# A helical minibinder against a DUF3301 domain protein

The binder covers a long, mostly hydrophobic helix at the N-terminus of the target, a DUF3301 domain-containing protein from a Gammaproteobacteria bacterium, and reaches a more polar patch beyond it. The binder has 70 residues and presents two helices to this surface. All structures and outcomes here are predicted by a model, and none has been measured.

Target: MKILFAIVSLFAVVWYWQDSLRSRELALKKCRRLCEDHNVQFLDQSVHVARVRLGKTTRHNIFIRRFYAFEFSIGGVDRHHGVAVVSRDSMEYLSLLHPDGEIIEGSLPN

Starting binder: SEEIEKLRYKIDIKILTLTYKVINLLRNKGKMSEEEVEEKEEKIIFEIAELAKMMARLEELAAEEAAENN

The predicted pose of the binder on its target:
């Protein structure tokens, strides 16, 4: 009983960790691309998870949805905020709060 | 950032070490007394809890670093 509990617990923790690493890599890649497309400097050290939610799909019972906060710079010394939302398999929403107007890709999830 | 990278490395190592410990326990269970098995099981469970705490600490540090200069 205790060893079965340990195996299940270890598997769950490792799965969460691997999913977290994959999600972060996707967020960084997409955020960097969007910032390059709009000629702003992506501050990759600023990326952090602001919120974590569980989601459901018709085909999959559950998945983890992560809301990332990040920052970018236009002039090198200024900082502006952005939000990225990543599901297990894709970037669902990405926004830059640019002083000249919001730049949005995708649709904001519930 | 250096502290975060060090912690990520420590987490990766602990995952590998724990996986190995679980496998070894399963393979050697028949050679051990009931008391030895329970002791090792309890240690493994404790270390899994420590691993979960390390992951939570990493996320906390990442959030603190992002907020530090803003």
């Amino acid at each position: 009983m205790k060893i079965l509990f340990a195996i299940v617990s270890l598997f769950a923790v490792v799965w969460y960790w691997q999913d977290s690493l994959r999600s972060r890599e996707l967020a960084l890649k997409k955020c960097r691309r969007l910032c390059e497309d709009h000629n702003v400097q992506f501050l990759d050290q600023s990326v952090h998870v602001a919120r974590v939610r569980l989601g459901k799909t018709t085909r999959h019972n559950i998945f983890i949805r992560r809301f990332y906060a990040f920052e970018f710079s236009i002039g090198g010394v200024d900082r502006h905020h952005g939000v990225a939302v990543v599901s297990r398999d894709s970037m669902e929403y990405l926004s830059l709060l640019h002083p000249d107007g919001e730049i949005i890709e995708g649709s904001l999830p519930n | 950032s250096e502290e975060i990278e060090k912690l990520r490395y420590k987490i990766d190592i602990k995952i590998l070490t724990l996986t190995y410990k679980v496998i070894n326990l399963l393979r050697n269970k028949g050679k051990m007394s009931e008391e030895e098995v329970e002791e090792k099981e309890e240690k493994i469970i404790f270390e899994i809890a420590e691993l979960a705490k390390m992951m939570a600490r990493l996320e906390e540090l990442a959030a603190e670093e992002a907020a530090e200069n803003n």

Each variant is built on the baseline, the best design so far, and compared with it. Changes always refer to the binder.

## 1. D12N and M55V

With D12N and M55V, predicted affinity rises. On helix 1, Asn12 keeps the hydrogen bond that Asp12 makes to target Trp17, without the charge. On helix 2, Met55 touches target Val13 and Trp17, whereas the shorter Val55 meets Tyr16 and Trp17. Binder Leu25 loses touch with target Ile3. Either change could be responsible for the gain, and both enter the baseline.

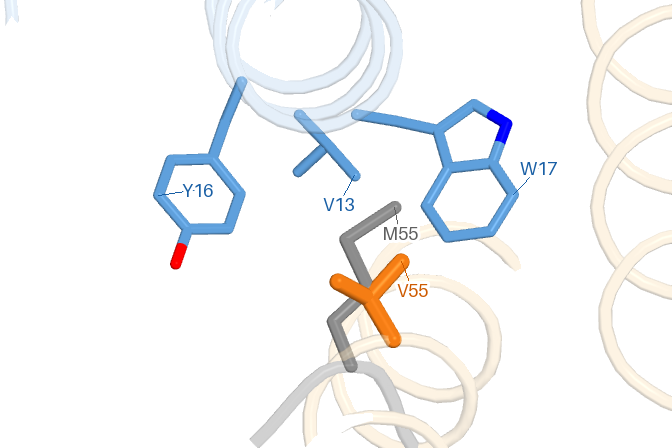
M55V beside target Val13, Tyr16 and Trp17, with the old side chain gray, the new one orange and target residues blue. In every panel, a dashed line is a polar contact in that particular model; only those that persist from model to model count as bonds in the text.

## 2. L58F

L58F leaves predicted binding essentially unchanged. Leucine and phenylalanine both rest against target Trp17 from helix 2, and the ring finds no new partner. Leu58 stays.

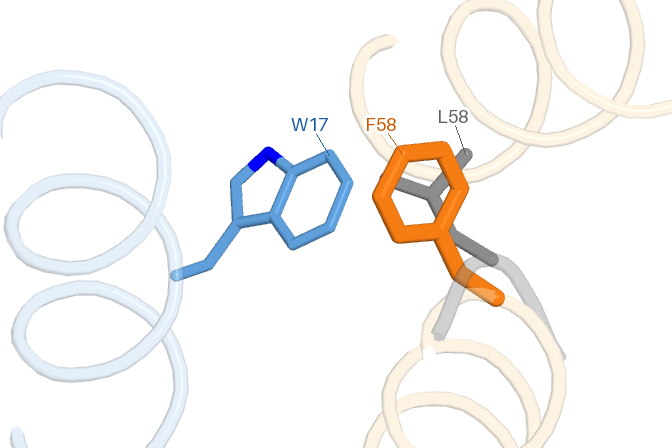
L58F next to target Trp17.

## 3. L51F and V55F

The combination of L51F and V55F is computed to be strongly unfavorable. In the baseline, Leu51 covers target Val13, and Val55 meets Tyr16 and Trp17. The model cannot place the variant reliably. Two large rings a turn apart may crowd the target helix, and neither is kept.

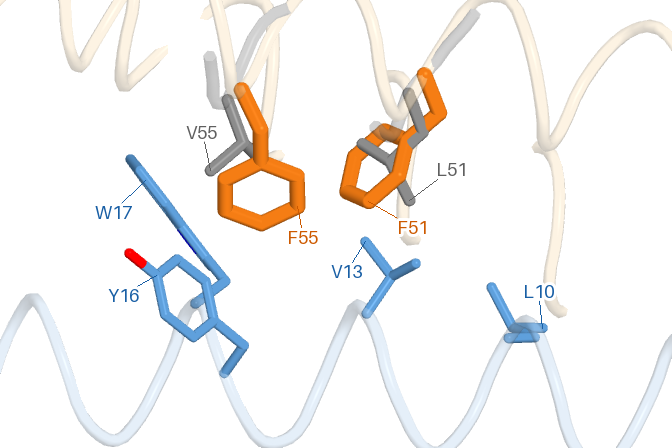
V55F and L51F laid onto the earlier design's pose, near target Leu10, Val13, Tyr16 and Trp17.

## 4. N12Q, I45E and N69F

Predicted affinity is lower with N12Q, I45E and N69F, and the binder's position becomes uncertain. Gln12 lengthens the side chain that hydrogen-bonds to target Trp17. Glu45 puts a charge where isoleucine lies against target Lys2, Phe5 and Ala6, plausibly a cost, though this is not isolated. Asn69 has no steady contact to lose. The baseline stands.

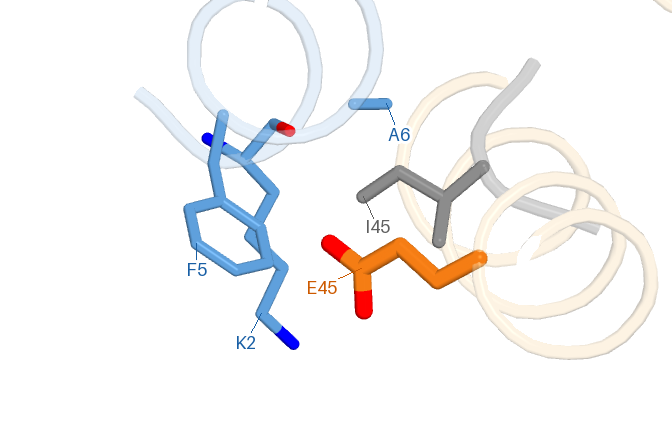
I45E with target Lys2, Phe5 and Ala6.

## 5. A62Y

A62Y makes the binder much more likely to bind, by the model. Ala62, late in helix 2, has no consistent partner, but tyrosine reaches target Arg24. An aromatic ring is well suited to lying against arginine. Binder Arg8 also no longer sits close to Arg24, which may relieve repulsion between them. Tyr62 joins the baseline.

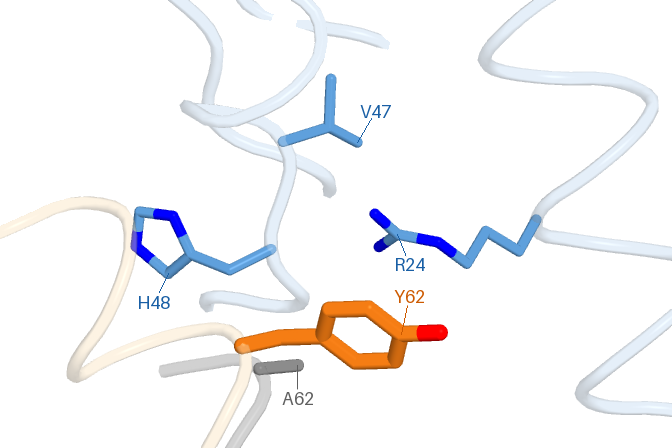
A62Y among target Arg24, Val47 and His48.

## 6. I11T, V22L and E59P

Together, I11T, V22L and E59P improve predicted binding. Thr11 retains isoleucine's contact with target Trp17. Val22, on helix 1, reaches only target Ile7, while the longer Leu22 also covers Ile3 and Ala6. Glu59 just grazes target Ser20, and Pro59 has no lasting contact. The wider hydrophobic coverage is a plausible cause, but the changes are not separated. All three carry forward.

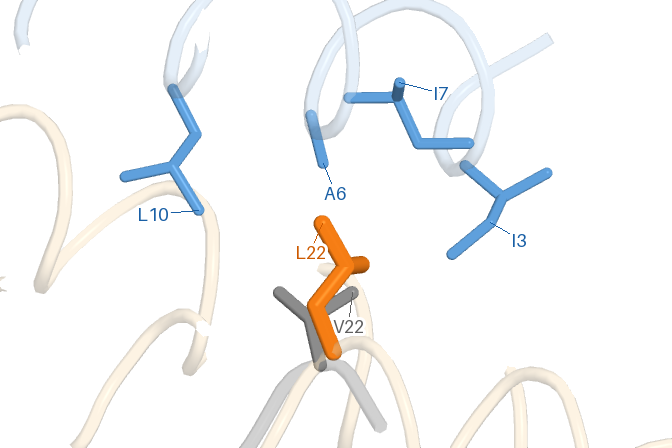
V22L with target Ile3, Ala6, Ile7 and Leu10.

## 7. R8E, E41Q and A52L

Predicted affinity falls sharply with R8E, E41Q and A52L, and no reliable binding position emerges. The variant reverses a charge beside target Trp17, removes another beside Lys2 and Ile3, and adds bulk where alanine only brushes Val13. This result alone cannot say which matters. None is adopted.

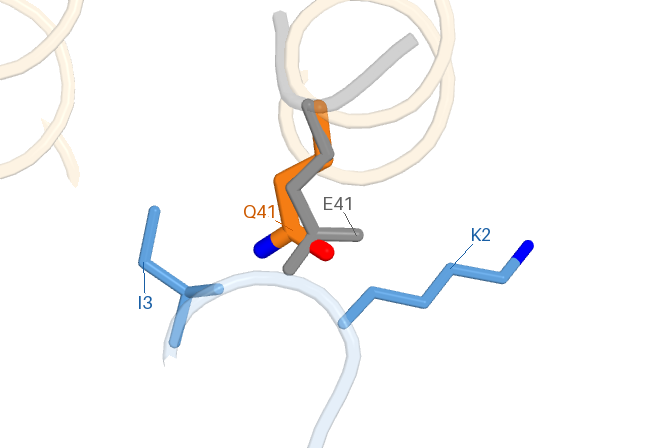
E41Q near target Lys2 and Ile3.

## 8. L26M

Predicted affinity holds about level with L26M. Methionine takes over leucine's hydrophobic contact with target Ile3, while binder Glu41 loses its own contact with that residue. The baseline keeps Leu26.

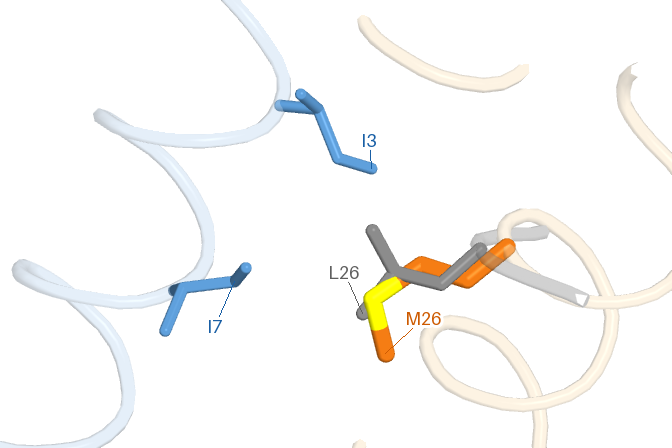
L26M beside target Ile3 and Ile7.

## 9. R8E

On its own, R8E greatly reduces predicted binding, so it could account for the loss in variant 7. Glu8 still touches target Trp17 and adds Leu21. However, binder Ala63, Glu65 and Ala66 lose their respective contacts with target His48, Gln45 and Ser46. Arg8 may help keep the end of helix 2 seated, although the contacts do not show how. It is retained.

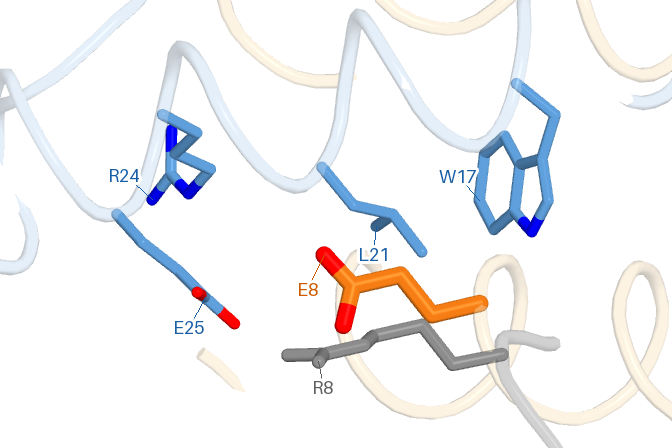
R8E with target Trp17, Leu21, Arg24 and Glu25.

## 10. L51I and L58H

With L51I and L58H, the binder is far less likely to bind, by the model, and its placement is unresolved. Isoleucine moves the side-chain branch closer to the backbone opposite target Val13, and histidine brings polarity against Trp17. Either could disturb the hydrophobic fit. Both leucines remain.

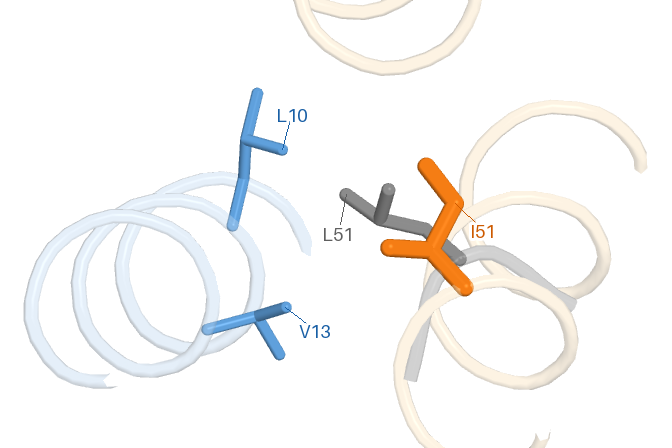
L51I laid onto the earlier design's pose, near target Leu10 and Val13.

## 11. I15V, L18I and Y62K

Predicted affinity is much lower for I15V, L18I and Y62K, with no dependable docking position. Valine shortens the side chain covering target Val14 and Trp17, and isoleucine reshapes the one on Leu10. Lysine replaces the ring against target Arg24 and His48 with a positive charge that Arg24 might repel. The causes cannot be separated, and the variant is dropped.

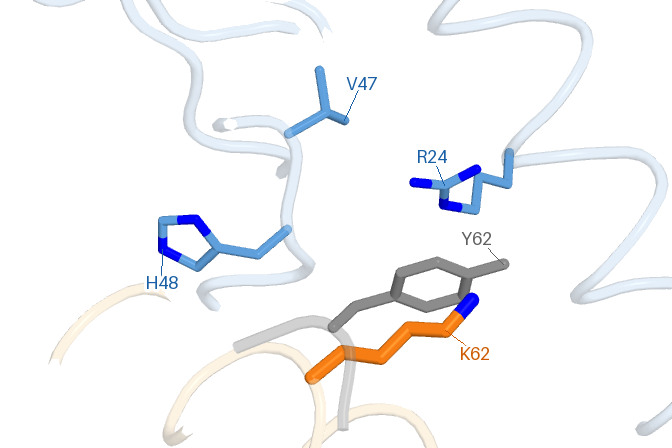
Y62K near target Arg24, Val47 and His48.

## 12. I48V

I48V is computed to be roughly neutral. The smaller valine on helix 2 keeps target Ser9 and Leu10 but gives up Ala6, as does binder Leu22. Some looseness around Ala6 appears tolerable. Ile48 stays.

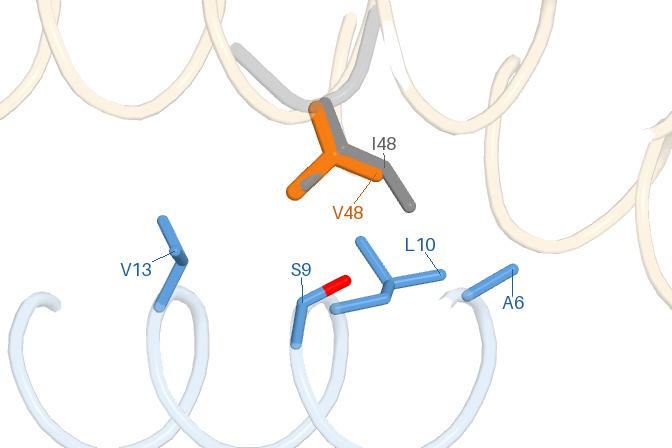
I48V with target Ala6, Ser9, Leu10 and Val13.

## 13. R8W, Y62F and A63V

Combining R8W, Y62F and A63V lowers predicted affinity steeply, and the model settles on no clear arrangement. Trp8 puts a bulky ring beside target Trp17, Phe62 lacks tyrosine's hydroxyl near Arg24 and His48, and Val63 adds bulk against His48. Losing Arg8 is a candidate cause, given variant 9, but the others may contribute. Nothing is carried forward.

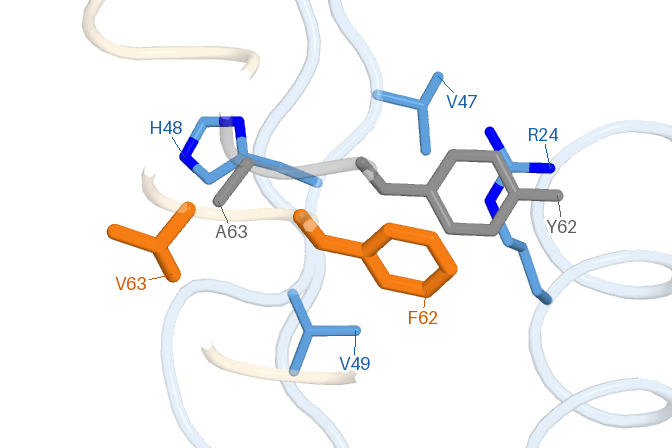
Y62F and A63V near target Arg24, Val47, His48 and Val49.

## 14. K29I and I45M

K29I with I45M makes little difference to predicted binding. Position 29 only skims target Ile3 with either side chain. Met45 keeps target Phe5 and Ala6 but loses Lys2, while binder Glu41 gains a hydrogen bond to the backbone of target Ile3. Methionine seems an adequate hydrophobic substitute, and the baseline is unaltered.

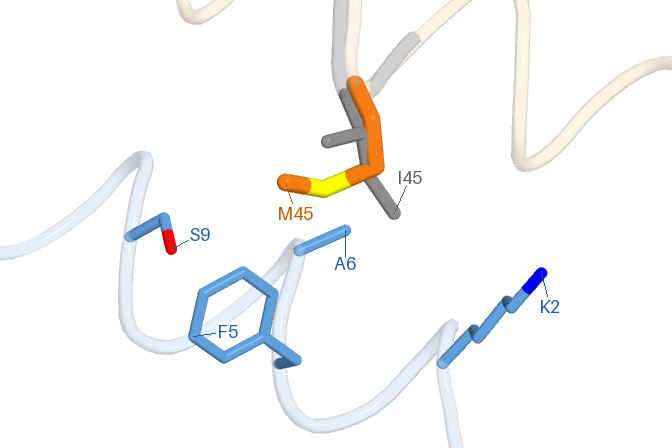
I45M with target Lys2, Phe5, Ala6 and Ser9.

## 15. L51I, A52L and Y62F

The set L51I, A52L and Y62F is computed to be highly unfavorable, leaving the binder's location in doubt. The first two reshape and enlarge the surface facing target Val13, and the third removes the hydroxyl near Arg24 and His48. Each also appears in an earlier large loss, but never alone, so the cause stays open. None is kept.

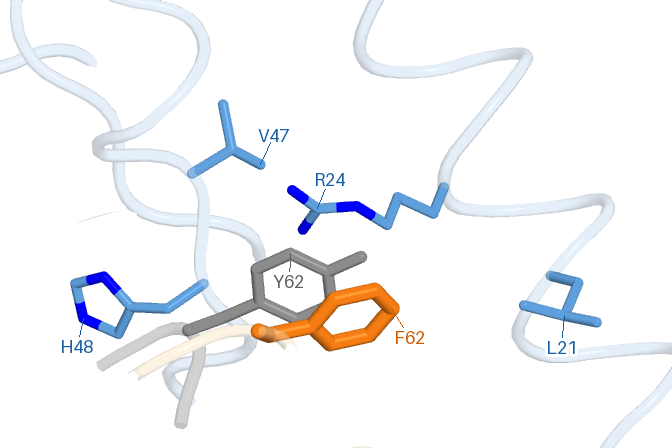
Y62F near target Leu21, Arg24, Val47 and His48.

## 16. I15R

With I15R, predicted affinity falls a long way. Ile15 sits against target Val14 and Trp17, but the variant binds the modelled target in a different orientation, with Arg15 against target Trp15 and Gln18. A long, charged side chain probably cannot fit the original hydrophobic site. Ile15 is retained.

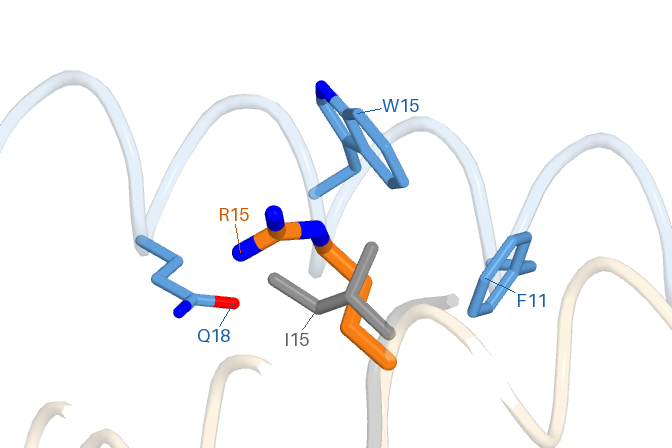
I15R with the old binder laid onto the new pose, near target Phe11, Trp15 and Gln18.

## 17. E41Q

E41Q alone leaves predicted binding about the same. Gln41 keeps target Ile3 and lets go of Lys2, which binder Glu38 now touches. The charge at position 41 seems dispensable and is unlikely to explain variant 7. Glu41 stays.

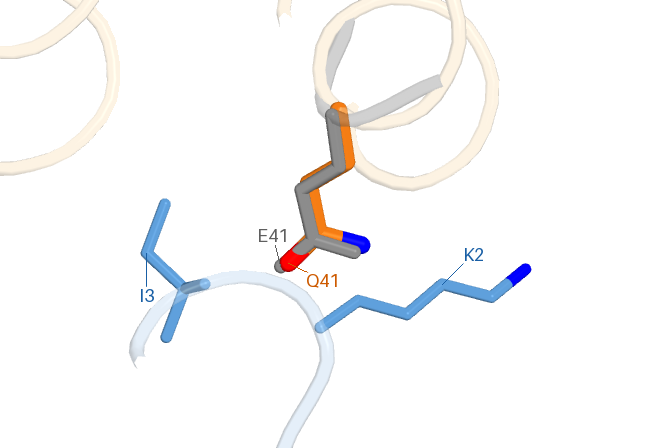
E41Q beside target Lys2 and Ile3.

## The final design

The best design is variant 6, carrying I11T, D12N, V22L, M55V, E59P and A62Y. Its predicted affinity is much higher than that of the starting binder, and the model is confident of its interface.

Final binder: SEEIEKLRYKTNIKILTLTYKLINLLRNKGKMSEEEVEEKEEKIIFEIAELAKMVARLPELYAEEAAENN

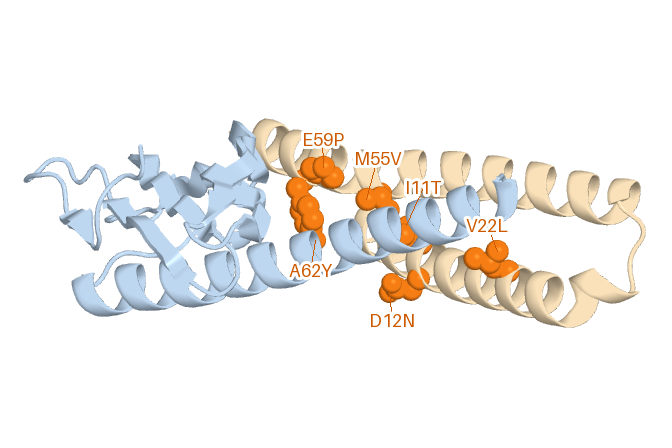
The final complex, with the target pale blue, the binder pale orange and side chains that differ from the start as orange spheres.

## What the target wants from a binder

The predictions favor hydrophobic side chains along the target's first helix. Binder Leu22, Leu25, Leu26, Ile45 and Ile48 cover the stretch from target Ile3 to Leu10, and Glu42 forms a salt bridge with target Lys2. This end accepts conservative changes such as L26M, I48V and E41Q.

The middle appears more demanding. Binder Leu18 covers target Leu10, and Leu51 covers Val13. Target Trp17 is surrounded by binder Arg8, Thr11, Ile15, Val55 and Leu58, with a hydrogen bond from Asn12. The model favors keeping arginine at position 8 and a hydrophobic residue at 15, while 58 takes leucine or phenylalanine.

Beyond the helix, binder Tyr62 against target Arg24 and His48 gives the clearest predicted gain from a single change. Binder residues from Ala63 to Asn69 extend the interface over target Gln45, Ser46, His48 and Arg79.

The predictions argue most directly against glutamate at binder position 8 and arginine at 15. Replacing Leu51 or Tyr62, enlarging Ala52 or Val55, and placing a charge at 45 also look risky, though that evidence comes only from combined changes.